The target was an HPr-rel-A system PqqD family protein from bacteria, with this sequence: MNDLLKTEITLTESGFLFDHTTGLTYSLNPTGRFIFRQLQDGKDAAGILKEIVDEFLVDEDTARKDLDDYFRQLKEMGLIDK

The binder was a nanobody of 119 residues, which started as: QVQLVESGGGLVQAGGSLRLSCTASGRTSIFGAYAWFRQAPGKEREFLATVNWNTGSTYYMDSVKGRFTISRDKGKNTVYLQMDSLKPEDTAVYYCTAETRGKYGITYWGQGTQVTVSS

Predicted structure:
């Protein structure tokens, strides 16, 4: 699962995300940063979902929909291959 | 791939005006809002103004309200920042940004354009 991420990407503590391959710069909000770091740590979607529910006290169905939307966005950015 | 290209920066005298443009290309349908930020030397990036892409609704920080106007042209995928009554403290690199829709919205950043206001 962590193999889905490009190896040429840097996320700073302030939430800036640099794609060294394309030279494009992005920023992530605090919740987006939390999720992205879980991806960098190698967690799969189920593990990330659990962390979201625990961290943000949100119901599982809402968290799942939000996470699916986030993965779709990462795909559109070219940061994952799906 | 998305690109944001700013233009219109330069040197201007205090009291003058400048119009910045930001043209988005690529998969731009993912964006729900555009904004302008600036960063003066030695300072943090500062949010200035935003426009909702679909509704055209705007919001401004007090520091620029009444002097700066954000607008968009959906047909050209372009956002503008009209800057009037410029002051030396407006000297900064100005960044166009585009934010995707959703709870975990991701902000794309342009490379920035320099605005220098001389007294």
């Amino acid at each position: 699962m962590n193999d889905l991420l490009k190896t040429e990407i840097t996320l700073t503590e302030s939430g800036f995300l640099f794609d060294h391959t394309t030279g494009l710069t992005y920023s992530l909000n605090p919740t987006g940063r939390f999720i992205f770091r879980q991806l960098q740590d190698g967690k799969d979607a189920a593990g990330i979902l659990k962390e979201i529910v625990d961290e943000f006290l949100v119901d599982e169905d809402t968290a799942r929909k939000d996470l699916d939307d986030y993965f779709r966005q990462l795909k559109e950015m070219g940061l994952i291959d799906k | 791939q998305v690109q944001l290209v700013e233009s219109g920066g330069g040197l201007v005298q205090a009291g003058g005006s400048l119009r910045l443009s930001c043209t988005a290309s690529g998969r731009t349908s993912i964006f729900g809002a555009y904004a302008w930020f600036r960063q003066a030397p030695g300072k943090e990036r500062e949010f200035l103004a935003t426009v909702n892409w679909n509704t055209g609704s705007t919001y401004y920080m007090d520091s620029v309200k009444g002097r700066f106007t954000i607008s968009r042209d959906k047909g050209k995928n372009t956002v503008y920042l009209q800057m009037d009554s410029l002051k030396p403290e407006d000297t900064a690199v100005y960044y166009c940004t585009a934010e995707t829709r959703g709870k975990y919205g991701i902000t794309y950043w342009g490379q920035g354009t320099q605005v220098t206001v001389s007294s």

Residues are numbered sequentially along each chain, without an antibody numbering scheme. The site on the target combined strand residues (Phe16 and Leu24 to Leu28), the adjoining loop residue Asn29, and helical surfaces that included Thr31, Gly32, Ile35, Asp66, Tyr70, Gln73, Leu74, Glu76 and Met77. All structures and outcomes described here come from computed predictions of the interface, not from measurements of binding.

The starting nanobody relied mostly on CDR3. Its Tyr104 lay against the target's helices, and its Ile106 sat among target Tyr26, Leu28, Tyr70, Leu74 and Met77. Binder Thr107 and framework Trp109 paired their backbones with target Ser27 and Thr25, while binder Lys103 and Arg27 formed salt bridges with target Asp66 and Glu76. Each variant was made from, and compared with, the best design so far, called the incumbent.

The first variant, Gly102Asp + Tyr104Leu + Gly105Asp in CDR3, was predicted to bind more weakly than the starting design. Tyr104 had covered target Thr31, Gly32, Ile35, Asp66 and Tyr70, while Gly102 had grazed target Asp69 and Gly105 had grazed target Asn29 and Gln73. The variant could not be placed reliably. Losing an aromatic ring and adding negative charge near acidic residues could each have hurt, but their effects were not separable.

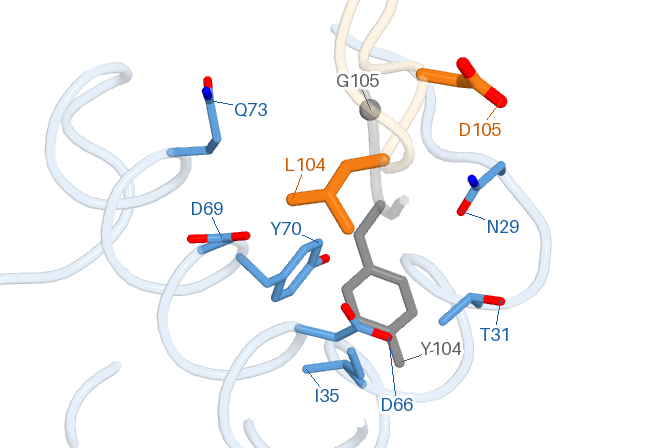
Tyr104Leu and Gly105Asp near target Asn29, Ile35, Asp66 and Tyr70, with old side chains in gray, new ones in orange and target residues in blue. The close-ups each come from a single predicted structure, whose polar contacts are dashed; only those that persist from model to model count as bonds in the text.

Thr107Phe, also in CDR3, gave weaker predicted binding. The threonine had hydrogen-bonded through its backbone to that of target Ser27. Phenylalanine can make the same bond, yet no dependable binding position emerged, so the contacts left the loss unexplained.

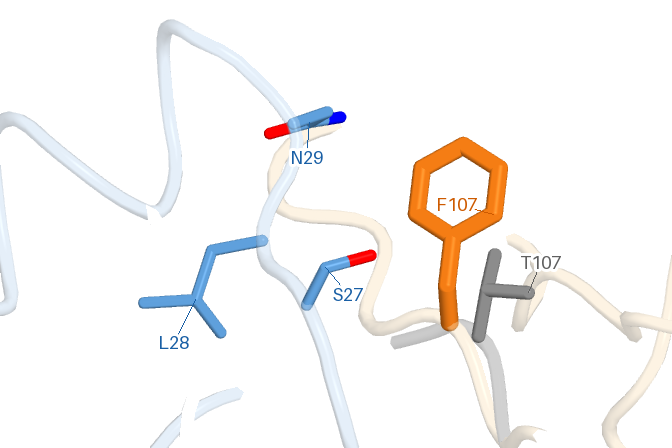
Thr107Phe beside target Ser27, Leu28 and Asn29.

With Thr100Asp + Tyr104Leu + Gly105Tyr, predicted binding was weaker. These CDR3 replacements altered the residue that had hydrogen-bonded to target Gln73, removed the ring lying on the helices, and put a large ring where glycine had approached target Asn29. The variant's placement was uncertain. Crowding at 105 was one possible cause, though either other replacement could have contributed.

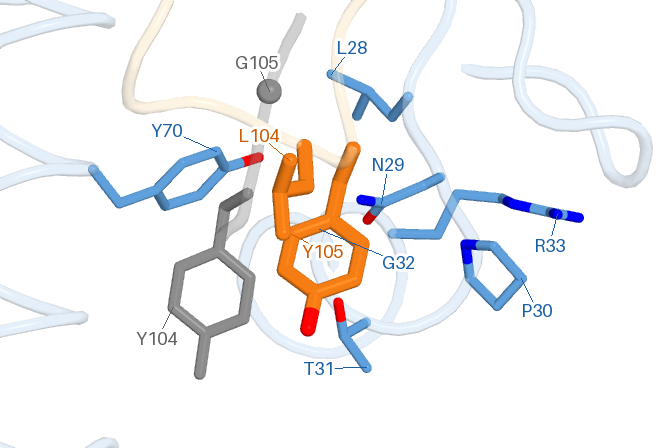
Tyr104Leu and Gly105Tyr, with the variant laid onto the earlier design's pose, near target Leu28, Asn29, Thr31, Gly32 and Tyr70.

Arg27Lys + Ile30Val + Tyr108Trp was predicted to bind more weakly. In CDR1, Arg27 had paired with target Glu76 and Ile30 had brushed the same residue, while in CDR3 Tyr108 had rested on target Tyr26 and Met77. Each replacement preserved the general chemistry but changed the size or shape of the side chain. With no trustworthy model of the complex, none could be singled out.

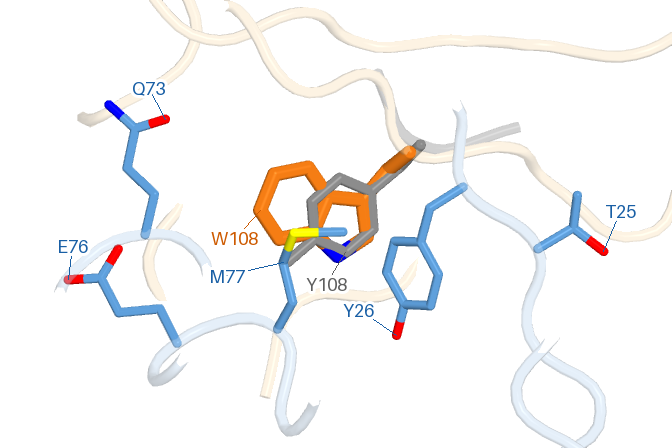
Tyr108Trp near target Thr25, Tyr26, Gln73, Glu76 and Met77.

Gly105Ala made predicted binding stronger and became the incumbent. Where the glycine had lightly touched target Asn29 and Gln73, the alanine lightly touched Ser27, Leu28 and Asn29. Elsewhere, binder Gln1 lost contact with target Thr22, and binder Arg101 lost its backbone hydrogen bond to target Gln73. Such sparse new contact hardly explained the gain. Alanine allows fewer backbone conformations than glycine, so it may have steadied CDR3 while taking up little room.

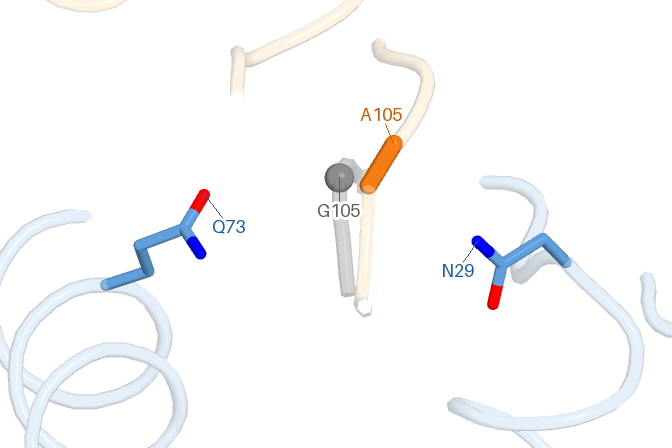
Gly105Ala near target Asn29 and Gln73.

Thr107Phe was then applied to the Ala105 incumbent, and predicted binding was much weaker. Once more, backbone pairing with target Ser27 gave way to a complex that could not be modelled with confidence. As a lone replacement, the ring had now been unfavorable with either glycine or alanine at 105.

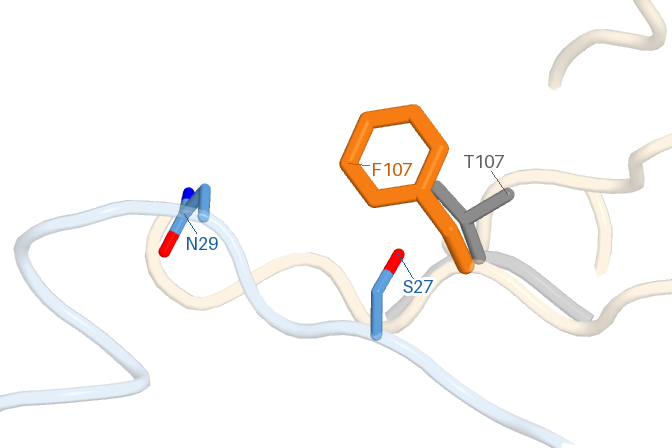
Thr107Phe beside target Ser27 and Asn29.

Asn54Asp, in CDR2, left predicted binding essentially unchanged, and the incumbent was retained. Neither the amide nor the carboxylate made lasting contact with the target, which probably explained why the added charge mattered so little.

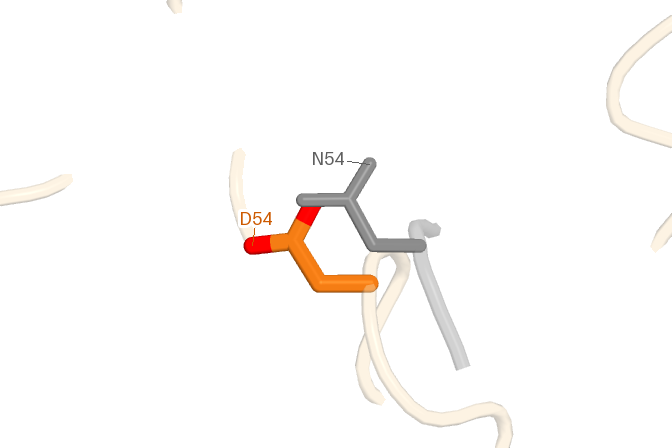
Asn54Asp, with no target residue close enough to be drawn.

For Tyr104Phe, predicted binding was weaker. The phenylalanine kept the tyrosine's contacts with target Thr31, Gly32, Ile35, Asp66 and Tyr70, and also reached Ile52, so touching more of the target was no guarantee of improvement. The missing hydroxyl may have suited a pocket bordered by polar groups such as Asp66, although no specific hydrogen bond was seen to account for the difference.

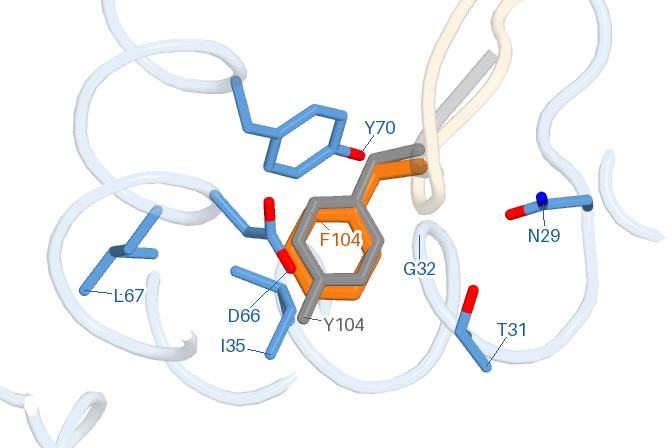
Tyr104Phe among target Thr31, Gly32, Ile35, Asp66, Leu67 and Tyr70.

Ala105Leu was predicted to bind far more weakly. The alanine had lain just against target Ser27, Leu28 and Asn29, and with leucine there was no convincing bound arrangement. The likeliest reading was that this space held a methyl group but little more, which also agreed with the earlier variants carrying aspartate or tyrosine here.

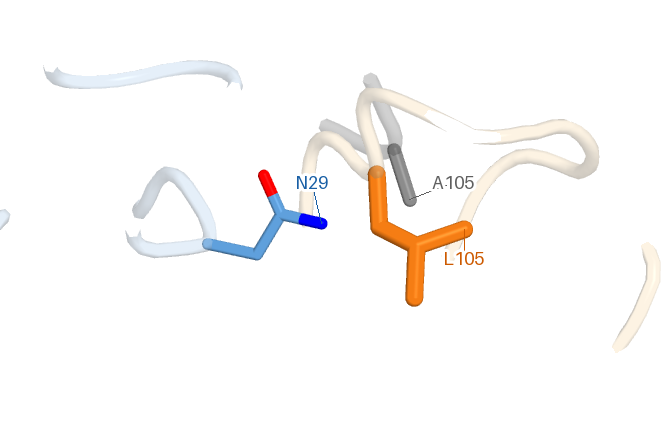
Ala105Leu beside target Asn29.

Tyr108Phe weakened predicted binding. Both rings rested on target Tyr26 and Met77, and binder Arg101 even recovered its backbone hydrogen bond to target Gln73. The contacts therefore gave no clear reason why removing the hydroxyl was costly.

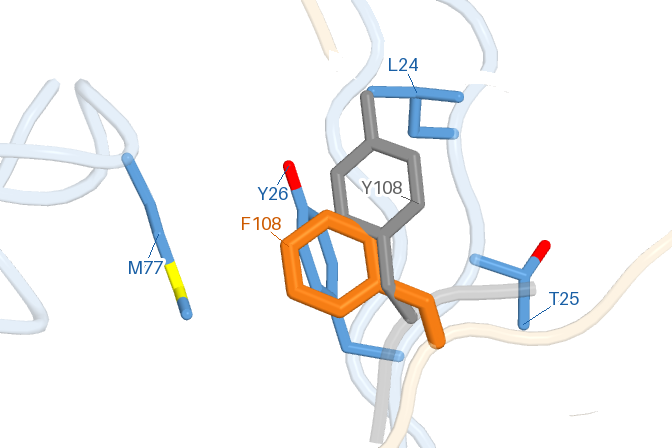
Tyr108Phe near target Leu24, Thr25, Tyr26 and Met77.

Predicted binding was much weaker for Ile30Met + Thr100Ala + Tyr104Leu. The incumbent's Ile30 had only skimmed target Glu76, but its Thr100 had hydrogen-bonded to target Gln73 and its Tyr104 had spread across the helices. The variant removed both that threonine hydroxyl and the ring, and its position on the target was unresolved. Every variant containing Leu104 had lost ground, which cast suspicion on that replacement without isolating it.

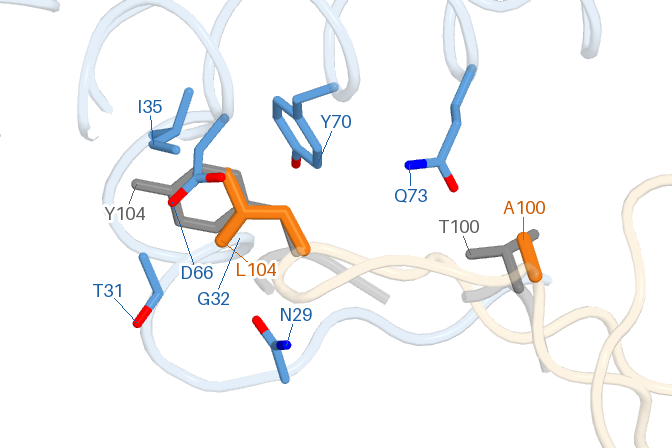
Tyr104Leu and Thr100Ala near target Thr31, Ile35, Asp66, Tyr70 and Gln73.

Lys103Arg + Thr107Phe + Tyr108Ile, all in CDR3, was predicted to bind more tightly and became the incumbent. Like the lysine, Arg103 hydrogen-bonded through the backbone to target Asn29 and lay against Asp66, a natural partner for a positive side chain. Phe107 kept the backbone bond to target Ser27 and added packing against Ser27 and Asn29. Ile108 retained target Tyr26 but gave up Met77, and binder Arg101 regained its bond to target Gln73.

Because Thr107Phe alone had been unfavorable, its effect evidently depended on its companions, or was outweighed by them. Isoleucine favors an extended backbone and might have helped the strand accommodate the ring, but the credit belonged to the combination.

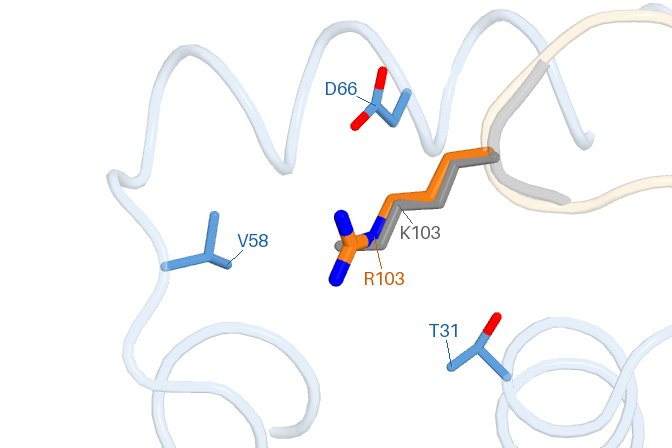
Lys103Arg near target Thr31, Val58 and Asp66.

Arg101Lys, in CDR3, made no appreciable difference to predicted binding and was not kept. The backbone hydrogen bond to target Gln73 faded to a slight touch, and framework Arg45 lost its contact with target Phe16. Neither interaction appeared essential, and either basic side chain seemed acceptable at 101.

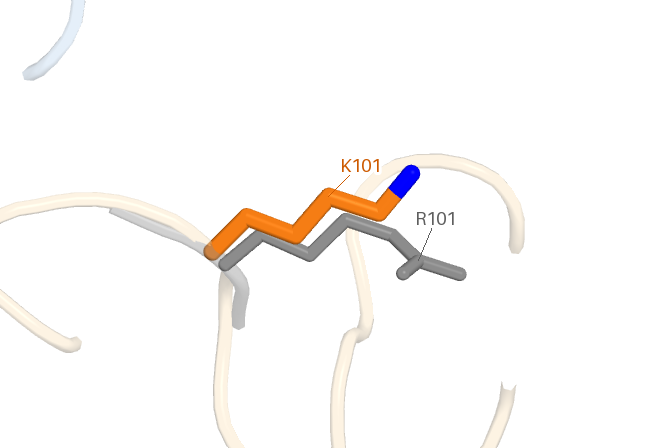
Arg101Lys, with no target residue near enough to be shown.

With Ile106Thr, predicted binding was far weaker. The isoleucine had nestled among target Leu28, Tyr70, Gln73, Leu74 and Met77, whereas the threonine variant found no reliable position. Both side chains branch at the beta carbon, but threonine is smaller and polar. It probably underfilled this largely hydrophobic pocket and brought a hydroxyl into unsuitable surroundings.

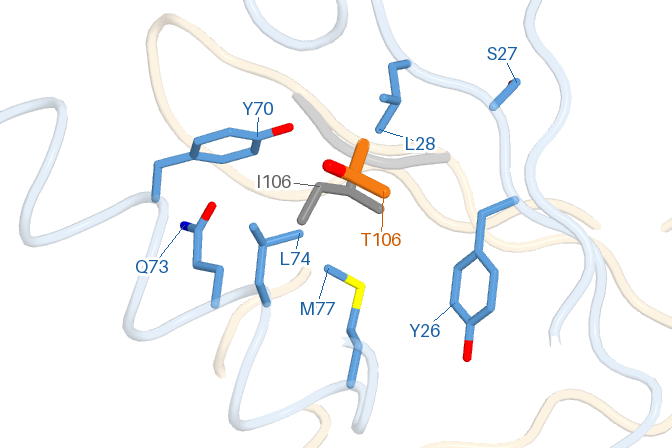
Ile106Thr among target Tyr26, Leu28, Tyr70, Gln73, Leu74 and Met77.

Arg101Lys + Phe107Ser + Ile108Tyr was predicted to bind much more weakly. Ser107 preserved the backbone bond to target Ser27 but lost the ring's packing on Ser27 and Asn29, and Lys101 again only brushed target Gln73. Tyr108 restored contact with target Met77, binder Arg103 gained a backbone bond to target Thr31, and binder Ile106 reached target Tyr26, yet these additions did not compensate. Since Arg101Lys alone had been neutral, the loss probably arose at 107, 108 or both.

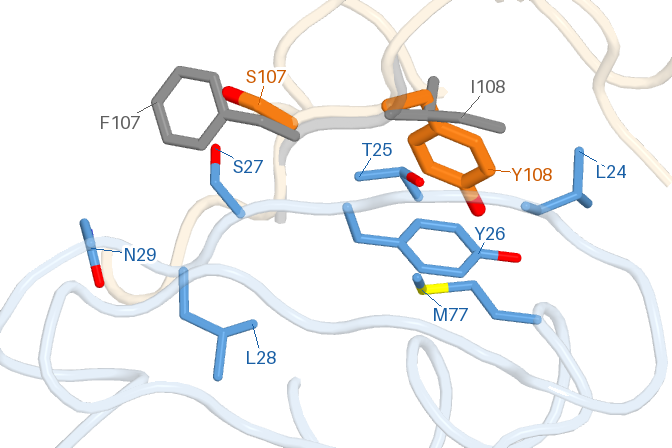
Phe107Ser and Ile108Tyr near target Tyr26, Ser27, Asn29 and Met77.

Ala33Lys, in CDR1, gave stronger predicted binding and was carried forward. Neither residue touched the target consistently, and the salt bridge between binder Arg27 and target Glu76 disappeared, so direct contacts did not explain the gain. The lysine may have influenced the neighboring loops, or added long-range attraction to an acidic target.

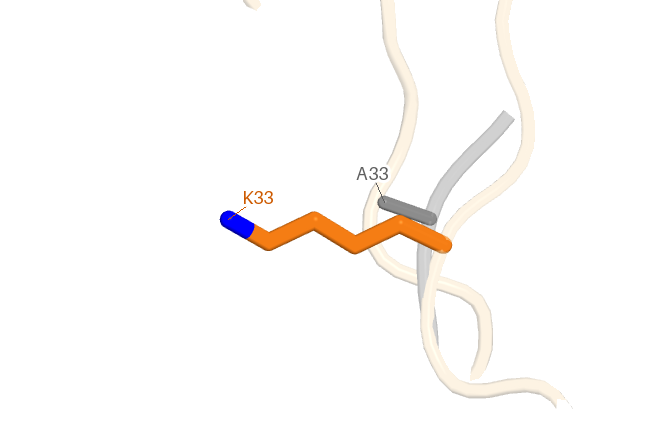
Ala33Lys, with no target residue within drawing range.

Gly32Leu, next door in the binder's CDR1, left predicted binding about the same and was not adopted. Neither side chain engaged the target. The salt bridge from binder Arg27 to target Glu76 returned without evident benefit, again suggesting that it contributed little.

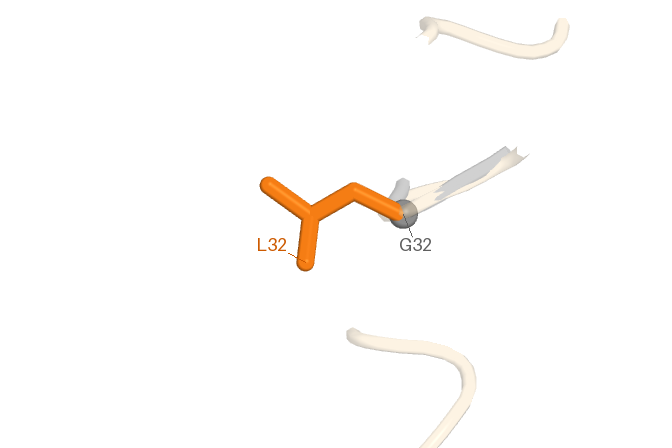
Gly32Leu in the binder, with no target residue close enough to be drawn.

For Ser29Asp, also in the binder's CDR1, predicted binding was much as before, and the incumbent stood. Neither serine nor aspartate held a contact with the target, consistent with a position outside the interface.

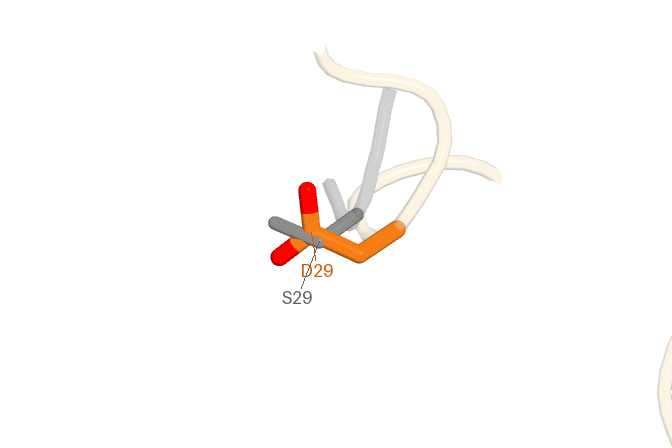
Ser29Asp in the binder, with no target residue near enough to appear.

The best design overall was thus Ala33Lys + Lys103Arg + Gly105Ala + Thr107Phe + Tyr108Ile: QVQLVESGGGLVQAGGSLRLSCTASGRTSIFGKYAWFRQAPGKEREFLATVNWNTGSTYYMDSVKGRFTISRDKGKNTVYLQMDSLKPEDTAVYYCTAETRGRYAIFIWGQGTQVTVSS

It was predicted to bind far more tightly than the starting nanobody, although confidence in its modelled interface was only moderate. In that model, binder Ala105 paired its backbone with target Asn29, continuing the bonds made by Phe107 and Trp109 along the target's strand. Binder Arg103 formed a salt bridge with target Asp66, binder Ile30 and Phe31 rested on target Met77, and the nanobody's N-terminus lay against target Leu24.

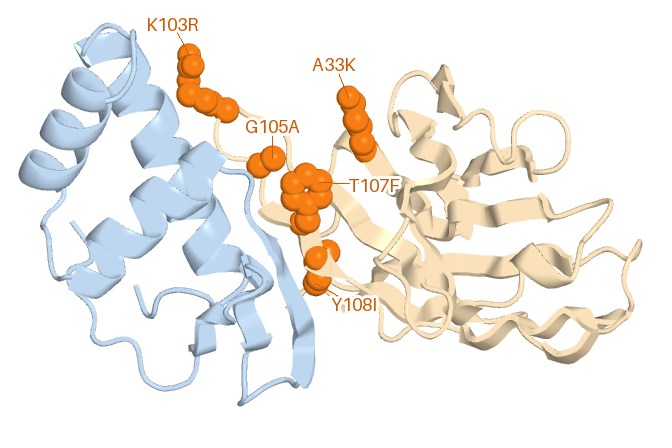
The whole final complex, with the target in pale blue, the binder in pale orange and the side chains that differ from the start as orange spheres.

For this target, the predictions favored a CDR3 that paired its backbone with target Thr25, Ser27 and Asn29 while anchoring side chains on the helices. The clearest preferences in the binder were tyrosine at 104, over target Thr31, Gly32, Ile35 and Tyr70; the small side chain of alanine at 105; and hydrophobic isoleucine at 106, between target Leu28, Tyr70, Leu74 and Met77. A basic residue at 103 faced target Asp66 throughout, and Trp109 covered target Phe16 and Tyr26, though neither was tested alone. Phe107 and Ile108 were favored as a set with Arg103, and lysine at 33 helped without a steady contact.

The predictions argued against bulk at 105, a smaller polar residue at 106, loss of the tyrosine hydroxyl at 104, and introducing Phe107 by itself. They were largely indifferent to the replacements tried at binder positions 29, 32 and 54, and to lysine in place of arginine at 101. Above all, they favored a close fit along CDR3, with neighboring side chains chosen together.